Engineer: The target is ExsA, the exoenzyme S synthesis regulatory protein.

Target sequence: MDRLNALMERFEMDIEPAAPEAANLLILGDEVGQPCHVVLRGQPDGRCGDRVVFAARVSWGGIANPLMQALPAAVEMPLKDSPELVGLIAFLQAEIEGNHCGGPTVQRRLGEVLMVRLLRHQISRGSTEPGVLAGLSDLRVARALVAIHDRPGHGWTNADLAQEAGLSLSRFSELFAAAVGMTPMAYLRHWRLTVAHQDLVRGDRVEQVARRYGYGSSEGFSRAFRARFGVNPVAMRQPRAAA

Starting minibinder: SEEEEIKALIEELRELVAKMSPEQRAKFAELREEAYEDLKEDGDPSDPEFIRLYLRVGLIQARRILRQ

Predicted starting complex, target first:
């Protein structure tokens, strides 16, 4: 079971160098300038630590990536137990500083590898606040989350999701809400609207998207979408690309 | 005890709500109503476990609103 795959596939990551004050990803160095800590924040907070070796702004998934919403104020990972990440960071720095052909693509891919390693670190520690990462750290809750992420249009009920988790309905509801911080149905609705937004931006018709994600009518869908995003679904729809 | 835990959760939630603007409180109220209805579908609102869960979800929602 791949706990991150659907999220990685759904959200495109961009990574750009930034001033330390504007960065949400910071690499801190030791007294000789070698990377020793990685700090990731959900958003820039205007503060930078001492000895910033590298600073970047990471954007991952537009308005509502559940992983970014679920992060604690900061994720910090020491690098002394991860020498391979020190090498990755050095490679990323060289690509950013160089004017190489394909540089932006390499930077994005290296940034994605770094982010996956940070997320795996947080999941394995099991010390995150309630949210999607905490849910993914519990194998039973993770089965339900993966089911929702992989098949958002399926007619999930609490009973179906409890079966995916291998739990009674009562125990599942309690455990999911405690770990994720949302009820299973609230999370499903939140995820459906997130992926619907992506489909509309790609040019899909509102009626098609509403049916795809289990809404009984375009009106009901539009109401939920406006409540979440503050705009009508039609306003988000772009003309389909010529390709 | 469950009762002591519930009291502590209520106190913490009150502190967070006190930090909210009127706009933030309105948003929080919408989220609270939605969470209550979702949890009631599978639980008994008079059960201490339901109340504890409802309050824990509320704390998470309040913290997310205040981070905006």
């Amino acid at each position: 079971m791949d706990r991150l795959n659907a999220l990685m596939e759904r959200f495109e990551m961009d990574i750009e160098p930034a001033a330390p004050e504007a960065a949400n990803l910071l690499i801190l160095g030791d007294e000789v300038g070698q990377p020793c800590h990685v700090v990731l924040r959900g958003q820039p907070d205007g503060r930078c630590g001492d000895r910033v070796v590298f600073a970047a702004r990471v954007s991952w998934g537009g308005i509502a990536n559940p992983l970014m919403q679920a992060l604690p104020a900061a994720v910090e990972m020491p690098l002394k137990d991860s020498p391979e990440l020190v090498g990755l960071i050095a490679f990323l720095q060289a690509e950013i500083e160089g004017n190489h052909c394909g540089g932006p693509t390499v930077q994005r891919r290296l940034g994605e590898v770094l982010m996956v390693r940070l997320l795996r670190h947080q999941i394995s520690r099991g010390s995150t606040e309630p949210g999607v990462l905490a849910g993914l750290s519990d194998l039973r809750v993770a089965r339900a989350l993966v089911a929702i992420h992989d098949r958002p249009g399926h007619g999930w009920t609490n009973a179906d999701l409890a079966q995916e988790a291998g739990l009674s309905l009562s125990r599942f509801s309690e455990l999911f809400a405690a770990a994720v911080g949302m009820t299973p149905m609230a999370y499903l609705r939140h995820w459906r609207l997130t992926v619907a937004h992506q489909d509309l931006v790609r040019g899909d018709r509102v009626e098609q998207v509403a049916r795809r994600y289990g809404y009984g009518s375009s009106e009901g869908f539009s109401r939920a979408f406006r409540a979440r995003f503050g705009v009508n679904p039609v306003a988000m729809r772009q003309p389909r690309a010529a390709a | 005890s469950e009762e002591e835990e519930i009291k502590a959760l209520i106190e913490e939630l009150r502190e967070l709500v006190a930090k909210m603007s009127p706009e933030q409180r309105a948003k929080f109220a919408e989220l609270r109503e939605e969470a209550y209805e979702d949890l009631k579908e599978d639980g008994d609102p008079s059960d201490p476990e339901f109340i504890r869960l409802y309050l824990r979800v509320g704390l998470i929602q309040a913290r997310r609103i205040l981070r905006q």

Analyst: Every structure and outcome here is a computed prediction, with no binding measurements behind it.

Engineer: The first trial is Asp42Glu. The binder's Asp42 lies against the target's Asn158 and hydrogen bonds to it. What does a longer acid do?

Analyst: Predicted binding is essentially unchanged. Glu42 keeps the bond and also reaches the target's Leu169, with no evident gain. The starting sequence remains the working design.

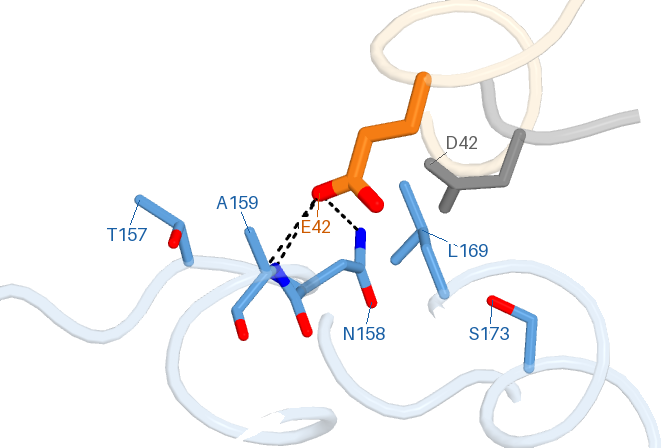
Asp42Glu near the target's Asn158 and Leu169, with the old side chain gray, the new one orange and target residues blue. In every panel, a dashed line is a polar contact in that particular model; only those that persist from model to model count as bonds in the text.

Engineer: What about Glu49His? The binder's Glu49, in helix 3, sits close to the target's Glu174.

Analyst: That ranks higher and becomes the working design. His49 hydrogen bonds to the target's Ser170, and the binder's Arg64 gains a bond to the backbone of the target's Pro130. Relieving the repulsion between neighboring acids probably contributes.

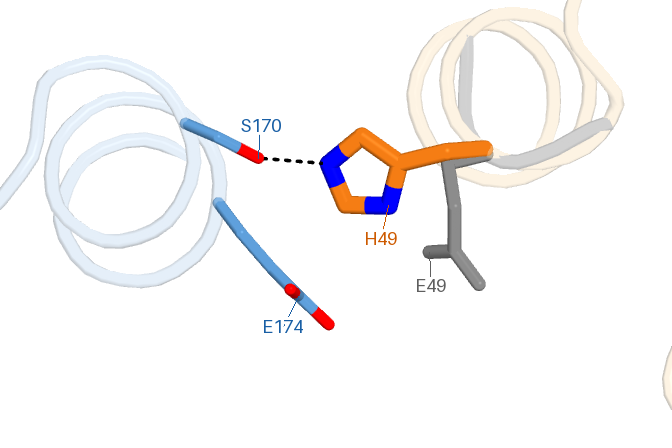
Glu49His beside the target's Ser170 and Glu174, with the old binder laid onto the new pose.

Engineer: The binder's Ile60 rests on the target's Pro130 and Gly181. How does Ile60Trp fare?

Analyst: It is predicted to be harmless, but no better, so Ile60 stays. Tryptophan covers the same residues, while the binder's Arg64 trades its bonds to the target backbone at Pro130, Val180 and Gly181 for one at Gln69. The bulk seems to be accommodated by rearrangement.

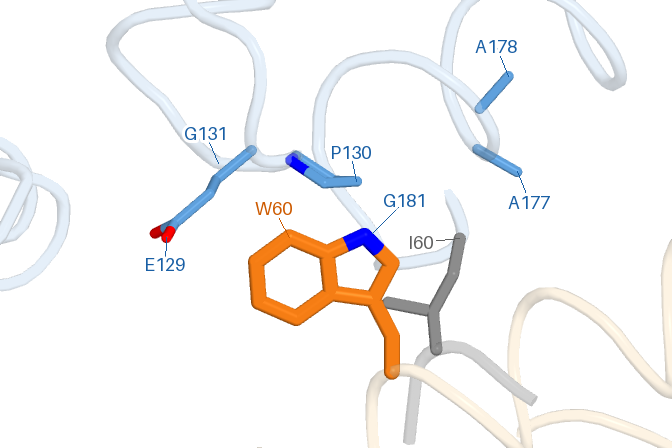
Ile60Trp with the target's Pro130, Gly181 and their neighbors.

Engineer: And Ala35Gly? That alanine, in the binder's helix 2, only grazes the target's Thr183.

Analyst: Predicted binding is reduced, and the variant cannot be placed reliably on the target, so alanine stays. Such a light contact explains little; glycine's flexibility may instead destabilize the helix.

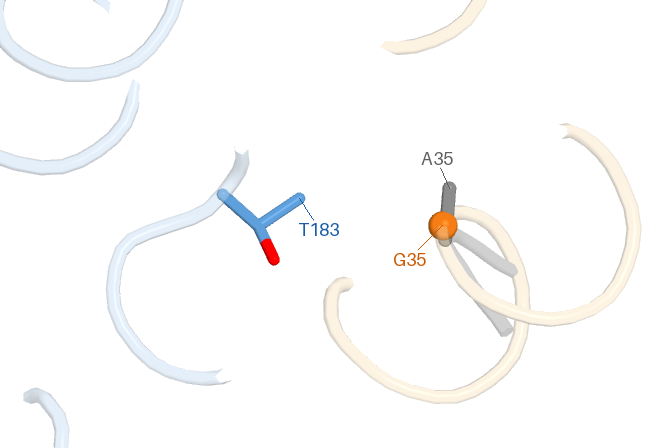
Ala35Gly near the target's Thr183.

Engineer: The binder's Asp38 lies against the target's Thr183, hydrogen bonds to it and forms a salt bridge with Arg189. What happens with Asp38Ile?

Analyst: It ranks far lower and is dropped. No dependable binding arrangement emerges. Isoleucine offers neither a charge nor a hydrogen-bonding group, so it presumably leaves both target partners unsatisfied.

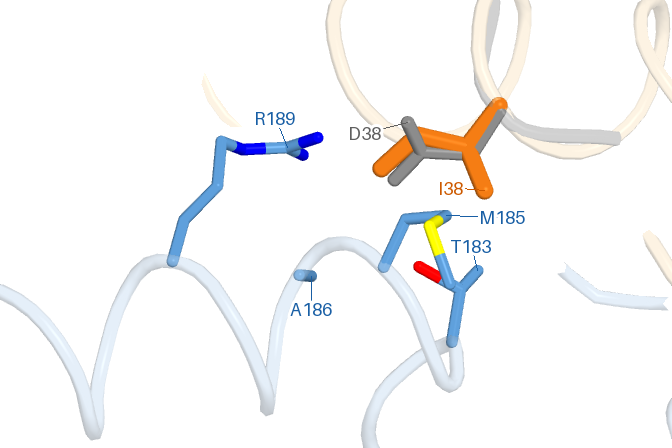
Asp38Ile near the target's Thr183 and Arg189, with the variant laid onto the earlier design's pose.

Engineer: Next is Leu53Ile, where the binder's leucine contacts the target's Ser173 and Glu174.

Analyst: This one is predicted to bind more tightly, and it joins the working design. Ile53 touches the same residues, while the binder's His49 gains contact with Glu174 and a bond to the backbone of the target's Ser170. Branching closer to the main chain may let this stretch of helix seat better.

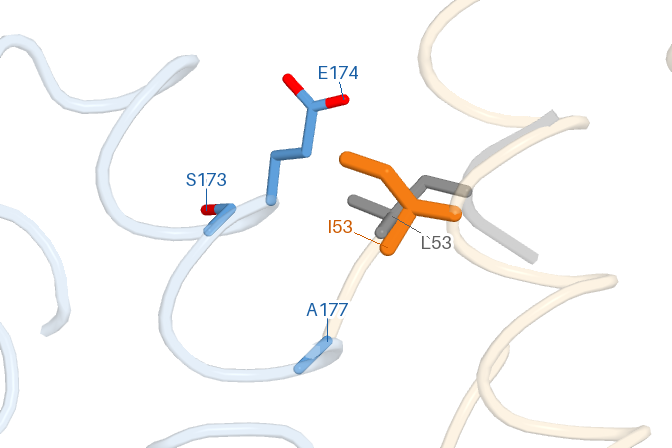
Leu53Ile with the target's Ser173, Glu174 and Ala177.

Engineer: The binder's Arg52 forms a salt bridge with that same Glu174. What does Arg52His do?

Analyst: It is expected to reduce affinity sharply, so arginine stays. His52 makes no lasting contact with the target, and the binder's His49 loses its bond to the Ser170 backbone. Histidine, shorter and mostly neutral, probably cannot replace the charge pair.

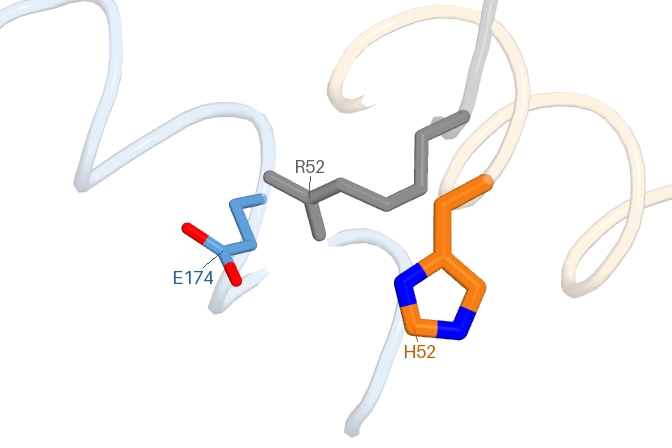
Arg52His near the target's Glu174.

Engineer: How about Arg64Gln? The binder's Arg64 hydrogen bonds to the target backbone at Pro130, Val180 and Gly181, and also leans on Gly181.

Analyst: Predicted binding is greatly reduced, and the replacement is set aside. Gln64 has no consistent hold on the target, though the binder's Asp42 gains contact with the target's Asn158. Glutamine can donate hydrogen bonds, but likely lacks the reach and broad, charged tip to span these backbone carbonyls.

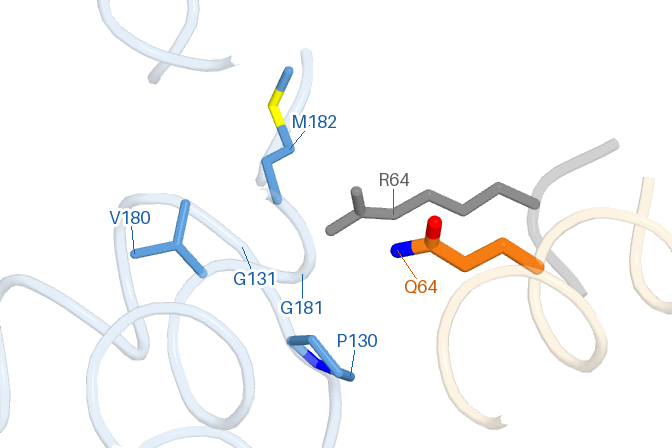
Arg64Gln with the target's Pro130, Val180 and Gly181.

Engineer: Back to the binder's Asp38, partner of the target's Thr183 and Arg189. What of Asp38Asn?

Analyst: It is predicted to be very harmful, with no trustworthy placement on the target, so aspartate stays. Asparagine has nearly the same shape and can still hydrogen bond. Together with the isoleucine result, that points to the negative charge as the likely requirement.

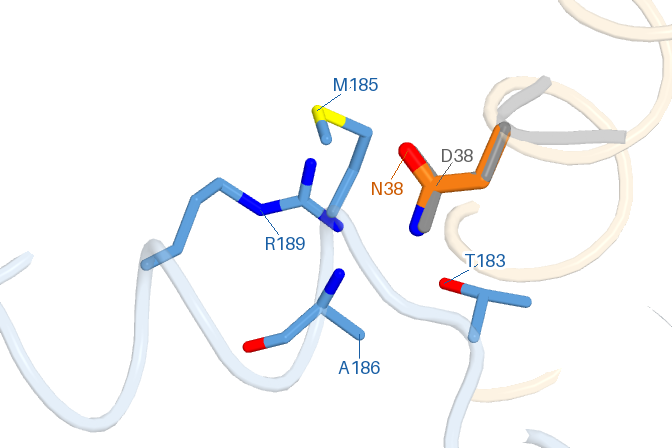
Asp38Asn near the target's Thr183 and Arg189, with the variant laid onto the earlier design's pose.

Engineer: Arg64Trp puts a large ring where the binder's arginine bonds to the target backbone. How does it rank?

Analyst: Far lower, and it is not kept. The prediction cannot settle on a binding position. Tryptophan's rigid ring and lone NH probably make a poor substitute for arginine's array of donors.

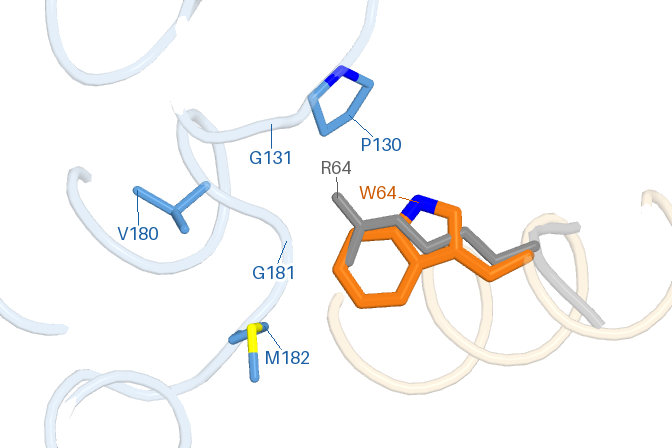
Arg64Trp near the target's Pro130, Val180 and Gly181, with the variant laid onto the earlier design's pose.

Engineer: And Arg64Tyr, which offers those same backbone partners a hydroxyl?

Analyst: The variant is predicted to bind much more weakly, and its placement is also uncertain. Arg64 stays. Amide, indole and phenol all fall short, suggesting that this site wants arginine's combination of length, charge and hydrogen-bond donors.

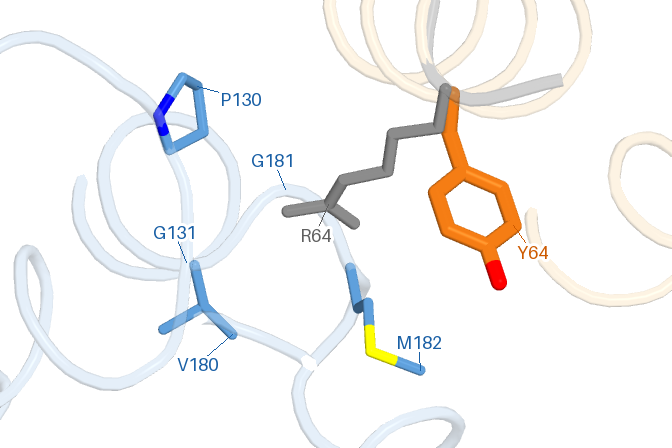
Arg64Tyr near the target's Pro130, Val180 and Gly181, with the variant laid onto the earlier design's pose.

Engineer: In the working design, the binder's Asp42 hydrogen bonds to the target's Asn158 and touches Leu169. What does Asp42Gln change?

Analyst: It ranks about level, so Asp42 is retained. Gln42 lies against Asn158 and Leu169 and hydrogen bonds to the target's Ser173 instead. With glutamate also tolerated, this position appears flexible about both length and charge.

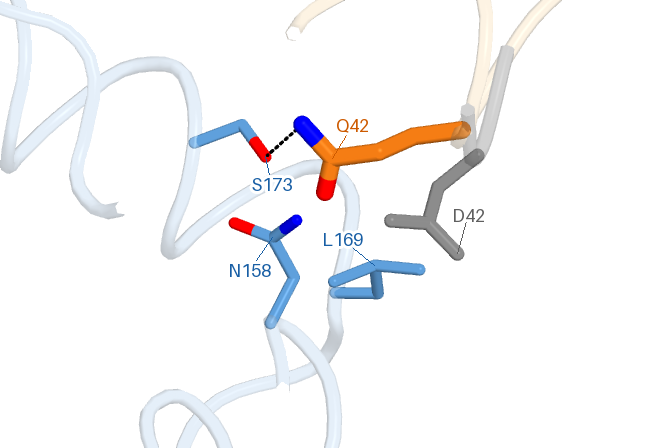
Asp42Gln with the target's Asn158, Leu169 and Ser173.

Engineer: The binder's Glu34 only brushes the target's Arg189 in the working design. What about Glu34Phe?

Analyst: A large drop in affinity is expected, and no reliable complex is predicted, so glutamate stays. The faint contact alone doesn't explain that. However, Glu34 forms a salt bridge with Arg189 in the starting design, so its charge may matter, or the ring may simply fit poorly.

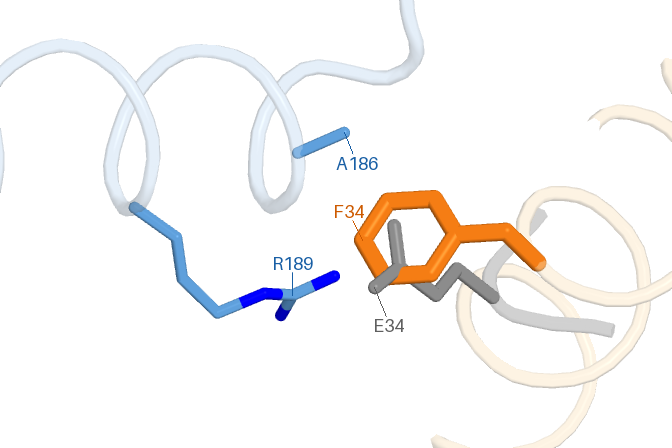
Glu34Phe near the target's Ala186 and Arg189.

Engineer: Gly43, in the binder's loop between helices 2 and 3, has no sustained contact with the target. What does Gly43Phe do?

Analyst: Predicted binding is greatly improved, and Phe43 enters the working design. The ring settles against the target's Leu169, Ser170 and Ser173, probably burying surface that glycine leaves uncovered. Nearby, the binder's Asp42 gains contact with the target's Asn158, and the binder's His49 shifts its hydrogen bonding from Ser170 to Glu174.

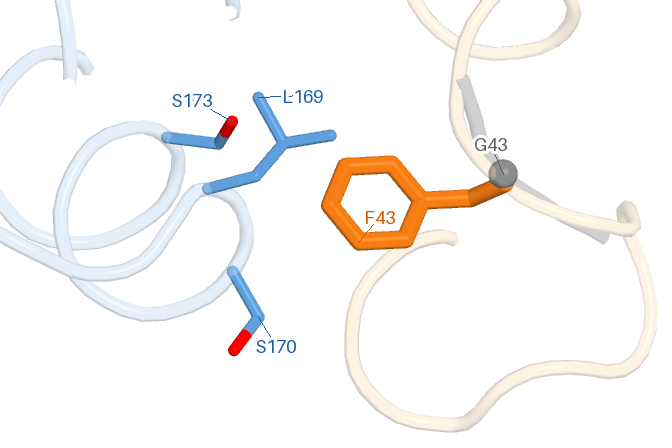
Gly43Phe with the target's Leu169, Ser170 and Ser173.

Engineer: The binder's Val57 lightly touches the target's Ala177, Gly181, Met182 and Thr183. How does Val57Ile compare?

Analyst: Predicted binding is about the same, and valine stays. Ile57 sits more fully against Ala177, Met182 and Thr183, and the binder's Arg56 meets the target's Ala178. Added contact evidently does not guarantee a higher rank.

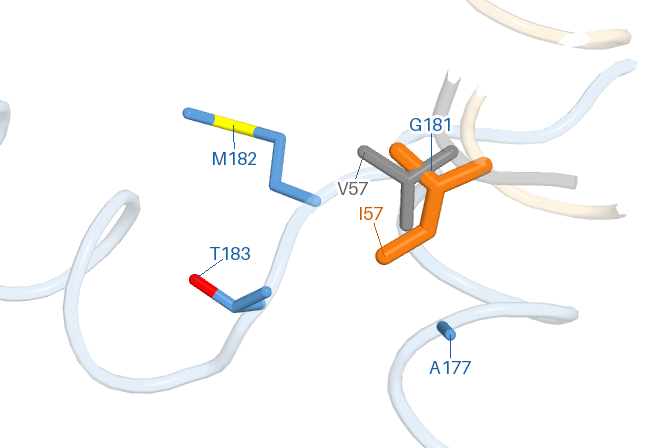
Val57Ile with the target's Ala177, Gly181, Met182 and Thr183.

Engineer: What about Leu39Gly? The binder's Leu39, in helix 2, presses on the target's Thr183.

Analyst: It is predicted to be strongly harmful and is discarded. Gly39 loses that contact. The binder's Asp38 picks up the target's Met185 and the Ala186 backbone, while the binder's His49 swaps its Glu174 bond for one to the Ser170 backbone. Lost nonpolar packing and a looser helix could both contribute.

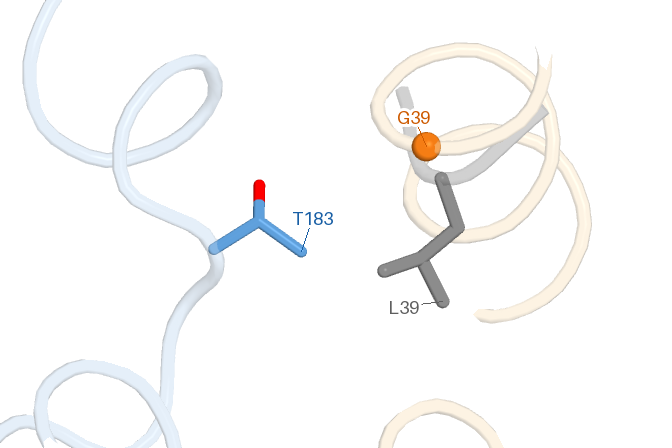
Leu39Gly near the target's Thr183.

Engineer: The binder's His49 now lies against the target's Ser170 and Glu174, hydrogen bonding to the latter. What happens with His49Leu?

Analyst: It is expected to leave affinity much as it is, so histidine remains. Leu49 touches both residues without the hydrogen bond. That suggests the earlier gain here owes more to removing the acid than to any particular bond from histidine.

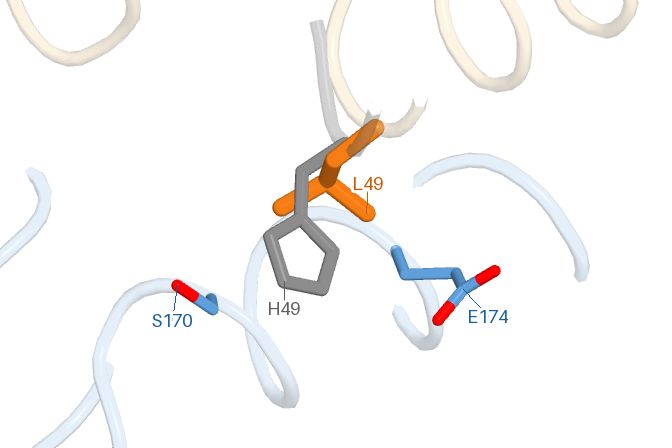
His49Leu with the target's Ser170 and Glu174.

Engineer: And Lys7Glu? The binder's Lys7, in helix 1, makes no regular contact with the target.

Analyst: The reversal is predicted to be harmless, without benefit, and is not adopted. Glu7 also stays clear of the target, which probably explains why its charge matters little.

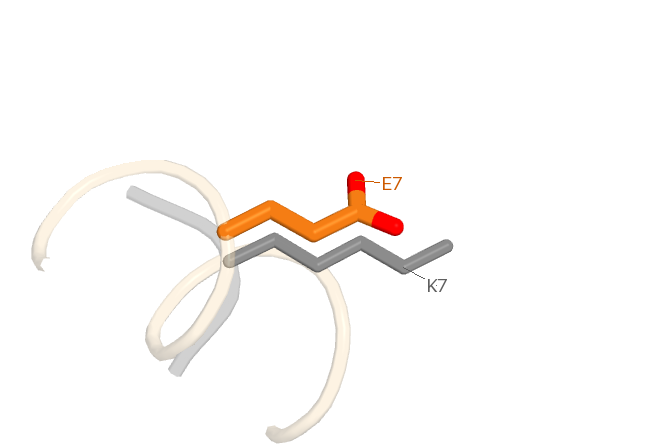
Lys7Glu, with no target residue close enough to be drawn.

Engineer: Which design is best overall?

Analyst: The one carrying Glu49His, Leu53Ile and Gly43Phe. It ranks far higher than the start, and its interface is predicted with confidence.

Final sequence: SEEEEIKALIEELRELVAKMSPEQRAKFAELREEAYEDLKEDFDPSDPHFIRIYLRVGLIQARRILRQ

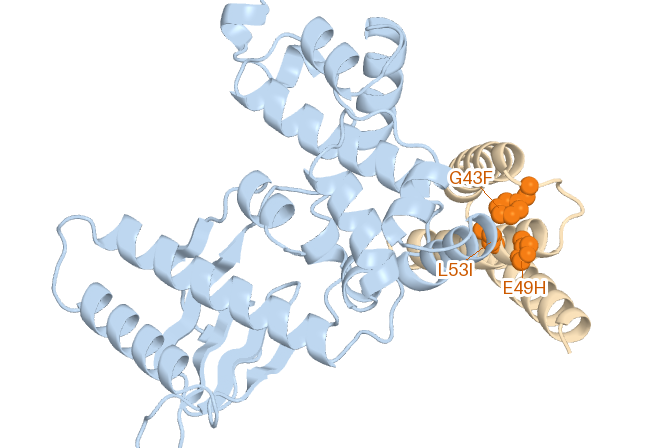
The whole final complex, with the target pale blue, the binder pale orange and side chains that differ from the start as orange spheres.

Engineer: So what does this target want from a binder?

Analyst: The predictions favor charged anchors with nonpolar packing between them. On the binder, they call for Asp38 facing the target's Thr183 and Arg189, supported by Glu34; Arg52 paired with the target's Glu174; and Arg64 bonding to the target backbone around Pro130 and Val180.

For packing, they favor the binder's Phe43 over the target's Leu169, Ser170 and Ser173, Ile53 against Ser173 and Glu174, and Leu39 on Thr183. Binder position 42 accepts aspartate, glutamate or glutamine, and 49 takes histidine or leucine. Larger nonpolar residues at 57 and 60 bring no predicted advantage.

They disfavor an acid at binder position 49, glycine at helical positions 35 and 39, and every replacement tried for the charged residues at 34, 38, 52 and 64.